The target is a HEPN domain-containing protein from Pseudonocardiaceae: MSHPLGPLAHNMTAYAIYATAQAEMRRAYALIDAGNYLGAAEEIDSAARAAEVLVIASEGVDEGRAEHWRRVVHARRRFAERARGRGRGTRVPGGGVCGSPPTARGRGR

The starting binder is an antibody Fv: VH: QITLKESGPTLVKPTQTLTLTCTFSGFSLSSDVVAISWIRQPPGKALEWLALIFSDDTKYNNPSLKSRLTVTKDTSKNQVVLTMTNMDPVDTATYYCARLAFFFSFGYWGQGTLVTVSS VL: DIQMTQSPSSLSTSVGDRVTITCRASQGINSDLAWYQQKPGKAPKLLIYEASRLQSGVASRFSGSGSGTDFTFTISSLQPEDVATYFCQQTNNLPFTFGQGTKLEIK

This is the structural model for those sequences.
């Protein structure tokens, strides 16, 4: 139905911010697949900051859109923290391997 | 209560570098998602947007001035700084800092500081 | 860059009159337009954003309309405190650009 940007969908500044963040998220997934979890976390953090800008732009006019972007910020921050945790864990013997779910006694490298 | 205040020299000679500081209160670069803009108004003329900096250090400069402008932030002091090189009499203007608001409007402004560039 | 052209450049009218000021963008900006009031020696004050949405705390006699390239700002009944310069800003694309202003006086 509506674009994720809602009433900002035709604003070129908002669109550029949104599109950049979507590209950052795509890069982050590629970095995760390649085992670069710390690099992925950096991209996700940048995308979370972009979502914060969209909160500012949406507040006071479309509270549904502002709340949507607040949820995206929260989700992206949590995702970045999980990626950082995996990045730190890949250096520890017995931790999860790159691309594998963490386990309590996982065979990481 | 949100406030912004510009500070810096009021008289600059041609070719010199201008440094202006925006000090603000009622919100924080460290804990809030905010963006601060520099905007100038030559006497009797339209406002001109100069630069925008976000609390995450994302920056946008007016391309007509990009090689002359640097905008930075000092999170610990709750300040944003504009540096503009090679000043010319045509740069004489009142310089404002302002906080970004809904739909990229500017809802909070400092009082402005007049900078005169003359020999 | 998107050029913003205002008309008239100045206007003198009586208390109680309806005031209309227009702003035209050099290309389509949808509804991404703000209106400001600026009194002599003071910073601009945001009145209207997104072409027609009234900023909190702004008197209801102020209104805006339009989309695309043509926009109108209206004061339904001019008051003495409304003497100021009024200008538009496009908020669609960087660099953000402003109209040259309309000076409003009371005769």

The site is largely helical, spanning target residues L8 to I17, R49 to V61 and R70 to R77, with loops at N11 and E59 to V61. Every structure and binding outcome here comes from computation, not experiment. Antibody residues are marked heavy or light and numbered sequentially along each chain; unmarked residues are the target's. Each mutant is built on and compared with the current lead, initially the starting Fv, which the modelling cannot place reliably on the target.

What does heavy F104S, in CDR-H3, do?

Prediction: It is predicted to weaken binding. Serine gives up a large aromatic surface, but neither version docks convincingly, so no particular contact can be blamed.

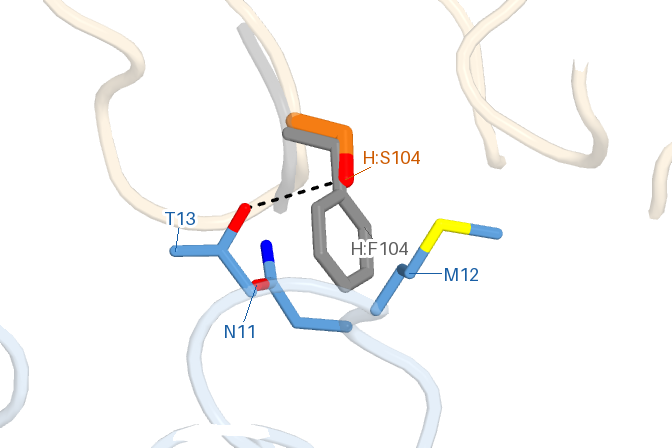
Heavy F104S, with the old binder laid onto the new pose: old side chain gray, new one orange, and target N11, M12 and T13 blue. These views use one predicted model apiece and draw its polar contacts as dashes; the text counts only contacts that most of the models share.

How about threonine there, with heavy F104T?

Prediction: This too is predicted to weaken binding. Threonine is still much smaller and more polar than phenylalanine, and the placement remains uncertain.

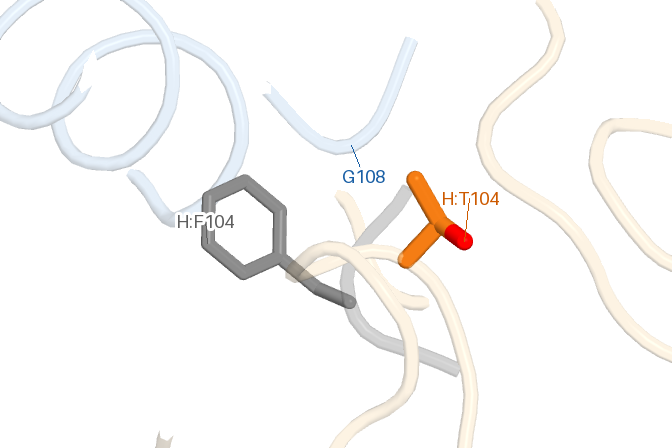
Heavy F104T with target G108, the old binder laid onto the new pose.

What happens with heavy L100I, in the same loop?

Prediction: Weaker binding is expected. Isoleucine keeps the hydrophobic bulk but branches nearer the backbone. Shape may matter, though there is no dependable structure to check.

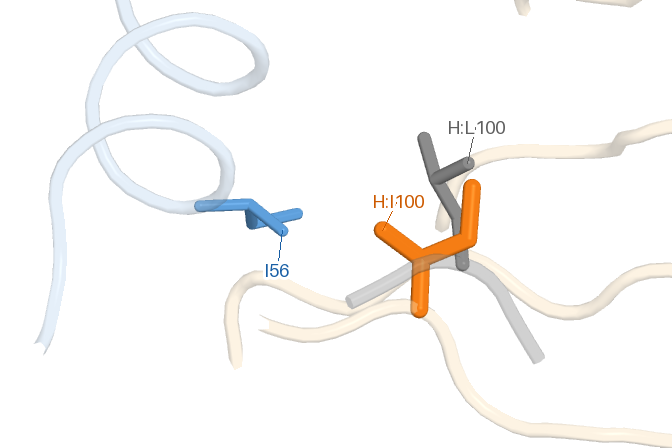
Heavy L100I with target I56.

How does the framework substitution light Y49K fare?

Prediction: Lysine is predicted to weaken binding. A flexible positive charge replaces an aromatic ring, and the unsettled pose leaves the cause open.

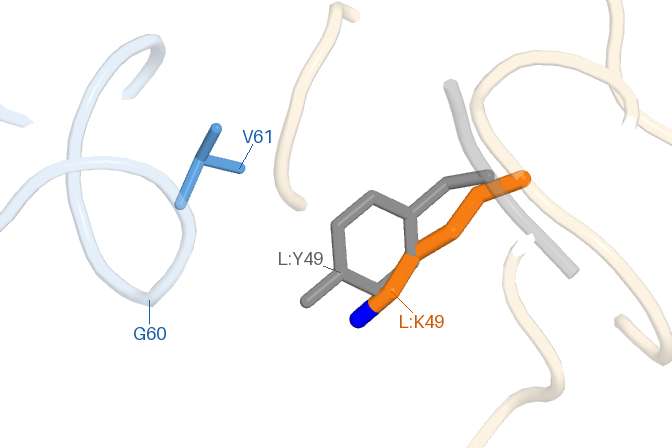
Light Y49K with target G60 and V61.

What does a larger ring do in CDR-H3, with heavy F102W?

Prediction: Computed binding is about the same. The antibody still has no clear placement, and the starting Fv remains the current lead.

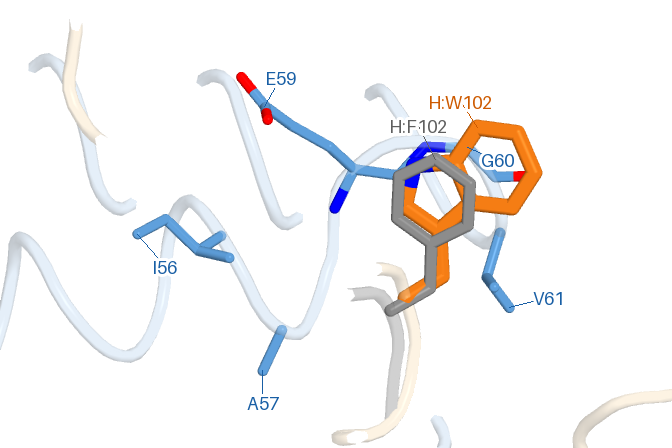
Heavy F102W with target I56, A57 and E59 to V61.

What about heavy V33K, in CDR-H1?

Prediction: It is predicted to strengthen binding and becomes the current lead. The complex now has a credible pose, with the lysine lying against E52. A long, positive side chain plausibly suits that acidic neighbor better than a short valine.

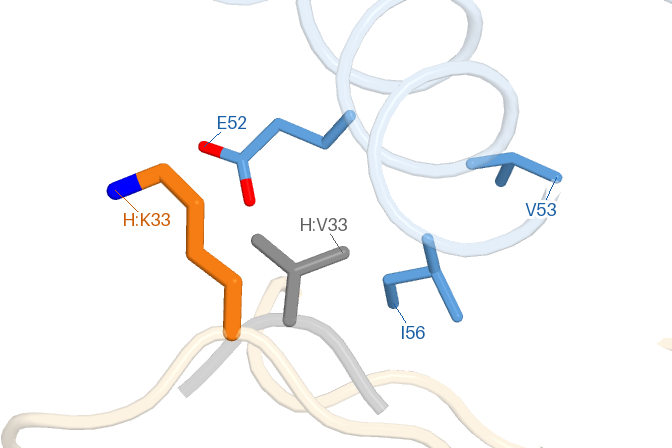
Heavy V33K with target E52, V53 and I56.

How does CDR-L3 respond to light N92L?

Prediction: The substitution is predicted to weaken binding sharply. Light N92 rests on M12 and hydrogen-bonds to the backbone of H10, while its own backbone bonds to M12 and T13. Leucine's side chain cannot hydrogen-bond, which may be why the pose becomes unreliable again.

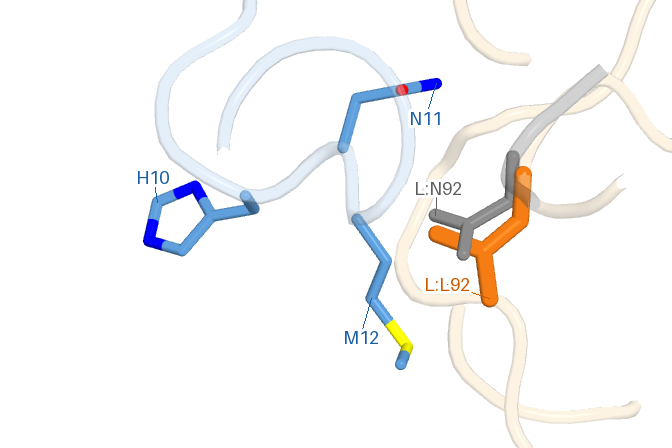
Light N92L with target H10, N11 and M12.

And light F96W, farther along that loop?

Prediction: Tryptophan is predicted to strengthen binding, and it is carried forward. Phenylalanine only grazes T13, whereas the indole presses against it and adds a hydrogen bond. That appears to outweigh the loss of a bond between the light L94 backbone and T13.

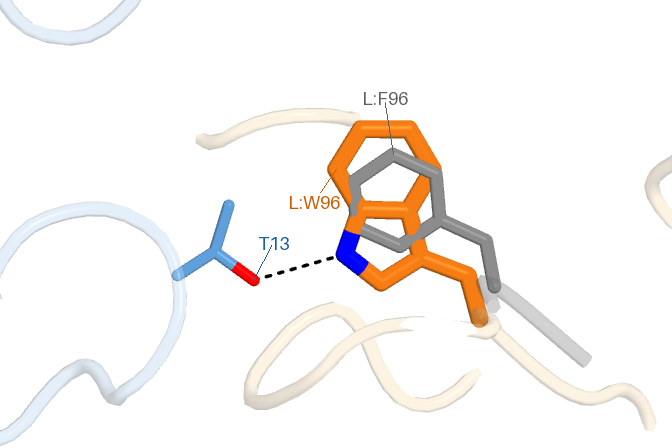
Light F96W with target T13.

What does shortening a side chain do in light N93S?

Prediction: Modelled binding is essentially unchanged, so the current lead stays. Asparagine lies against M12 and serine merely brushes M12 and T13, suggesting that this packing contributes little.

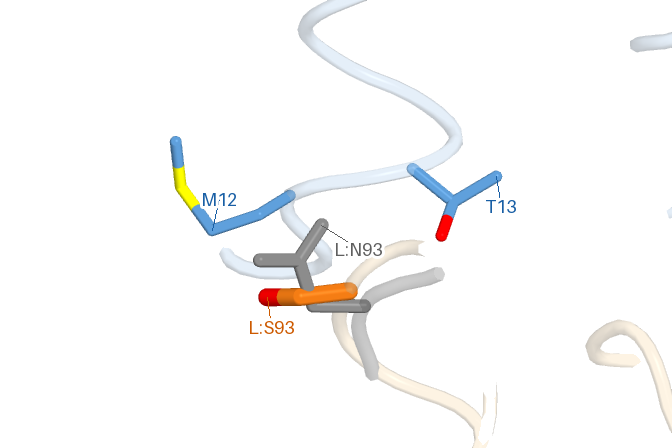
Light N93S with target M12 and T13.

What comes of heavy F102V + light Y49N?

Prediction: The pair is predicted to leave binding about level and is not kept. Valine touches E59, G60 and V61 as phenylalanine does, while light N49 loses tyrosine's faint contact with G60. Neither ring looks essential here, although opposing effects could cancel.

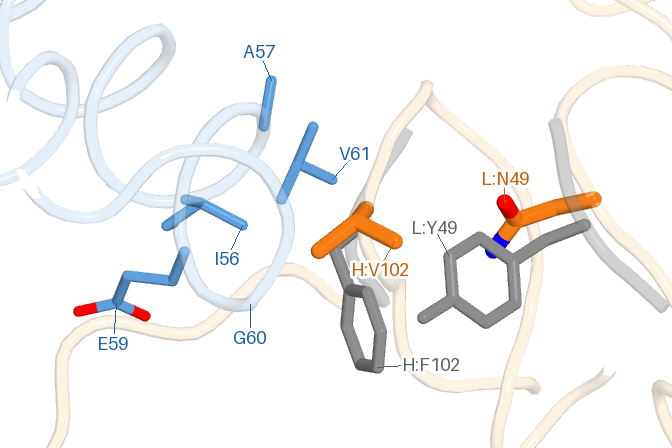
Heavy F102V + light Y49N with target I56, A57 and E59 to V61.

How about added bulk, with light N93W?

Prediction: Little change in binding is expected, and the current lead stands. Tryptophan sits against M12 as asparagine does, and the light L94 backbone regains its bond to T13 without evident benefit. The position seems tolerant of size.

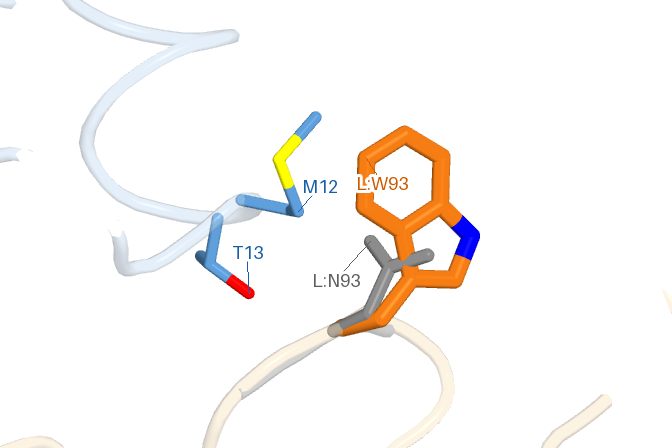
Light N93W with target M12 and T13.

What does heavy F104N do in this background?

Prediction: It is predicted to weaken binding greatly. In the current lead, the phenylalanine nestles among N11, T13, A14 and A57, bridging separate stretches of the target. With asparagine, no trustworthy pose remains. Serine and threonine also fare worse here, so a large hydrophobic side chain is probably needed.

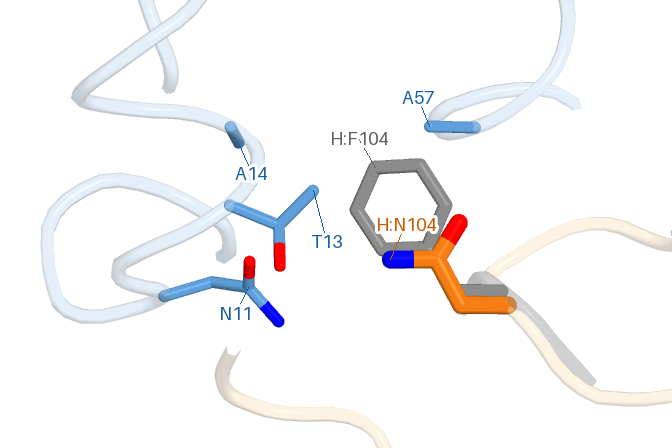
Heavy F104N laid onto the earlier design's pose, with target N11, T13, A14 and A57.

What follows from reversing a CDR-L2 charge, with light E50K?

Prediction: The reversal is predicted to weaken binding. Glutamate has no persistent target contact; lysine reaches V61, but heavy F102 loses its own hold on V61. The new contact may displace a more useful one.

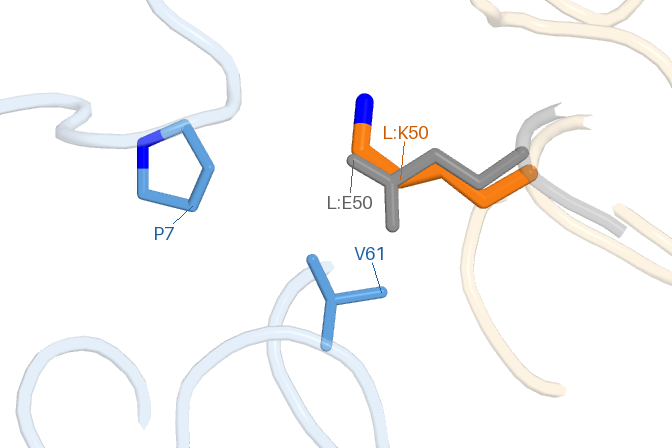
Light E50K with target P7 and V61.

How does heavy K33Y + heavy F102G compare?

Prediction: Together they are predicted to strengthen binding, giving a new current lead. Lysine forms a salt bridge with E52 but sits near the positive R77. Tyrosine drops both charge interactions, lies across E52, V55 and R70, and hydrogen-bonds to H74. Glycine trades the ring's packing on E59 to V61 for glancing contacts. Elsewhere, heavy D56 meets E52, heavy L100 meets I56, and light Y49 bonds to the G60 backbone. Neither substitution is tested alone, so the credit belongs to the pair.

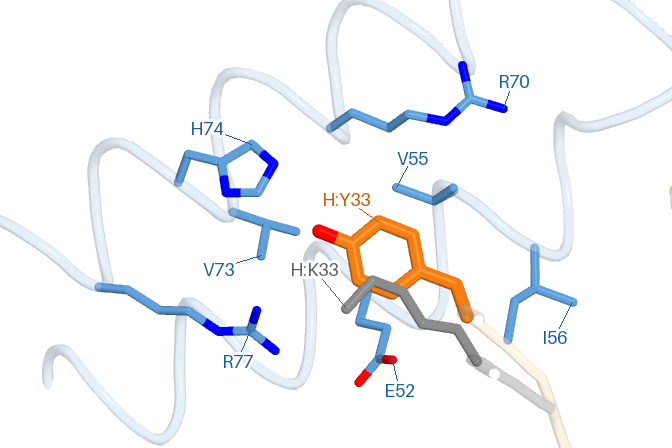
Heavy K33Y with target E52, V55, I56, R70, V73, H74 and R77.

What does removing a CDR-L1 charge do, with light D32N?

Prediction: This mutant is predicted to strengthen binding and takes over as the current lead. Asparagine keeps aspartate's packing and hydrogen bond with N11 and also bonds to the H10 backbone, probably because its amide can donate a hydrogen. Meanwhile, heavy D32 gains a salt bridge with R77 while nearing the like-charged E52, light N92 adds a bond to the M12 backbone, and light N93 slips off M12.

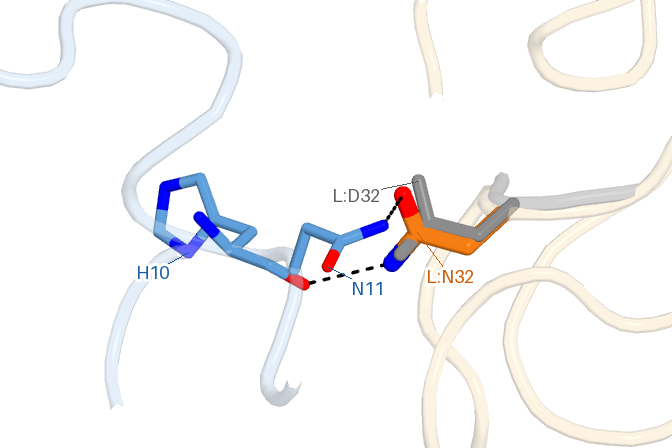
Light D32N with target H10 and N11.

What about heavy F103S, back in CDR-H3?

Prediction: Serine is predicted to strengthen binding and is kept. The ring's contacts with P7, L8 and V61 disappear, the backbone hydrogen bond with A57 survives, and light Y49 settles against G60. Less bulk may let the loop seat better, but the contacts alone do not explain the gain.

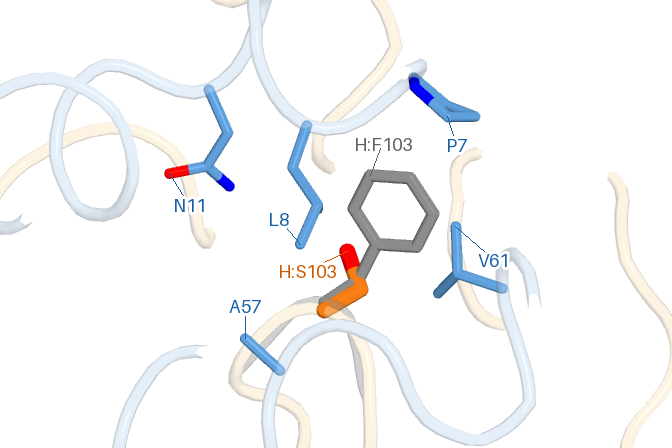
Heavy F103S with target P7, L8, N11, A57 and V61.

The best design overall combines heavy V33Y + F102G + F103S with light D32N + F96W. It has a confidently modelled interface and is predicted to bind far more strongly than the start.

Its sequence is: VH: QITLKESGPTLVKPTQTLTLTCTFSGFSLSSDYVAISWIRQPPGKALEWLALIFSDDTKYNNPSLKSRLTVTKDTSKNQVVLTMTNMDPVDTATYYCARLAGSFSFGYWGQGTLVTVSS VL: DIQMTQSPSSLSTSVGDRVTITCRASQGINSNLAWYQQKPGKAPKLLIYEASRLQSGVASRFSGSGSGTDFTFTISSLQPEDVATYFCQQTNNLPWTFGQGTKLEIK

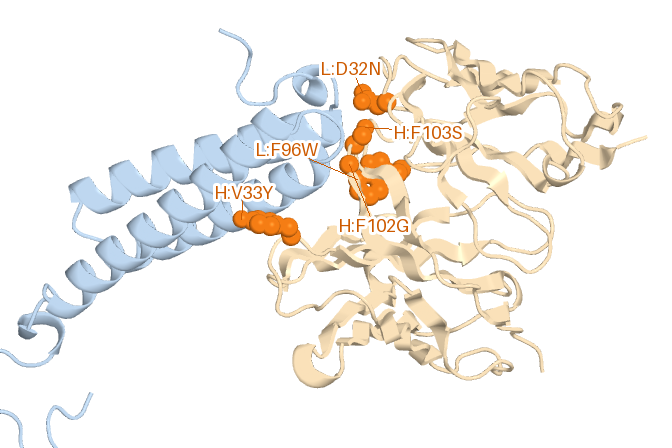
The whole final complex, with the target pale blue, the binder pale orange and side chains that differ from the start as orange spheres.

For this target, the predictions favor an aromatic anchor at heavy F104, between the N11 to A14 stretch and A57. Beside it, they favor hydrogen-bond donors facing H10 to T13: asparagine at light 32 and light 92, and tryptophan at light 96.

On the helix carrying E52 to I56, the preferred design uses heavy Y33, supported by the hydrophobic heavy F54 and heavy L100. Near A57 to V61, it uses small residues: serine at heavy 103 and, in combination with heavy Y33, glycine at heavy 102. Light 93 accepts both small and large side chains.

The predictions argue against small polar residues at heavy 104, leucine at light 92 and lysine at light 50. On less certain structural grounds, they also disfavor lysine at light 49 and isoleucine at heavy 100.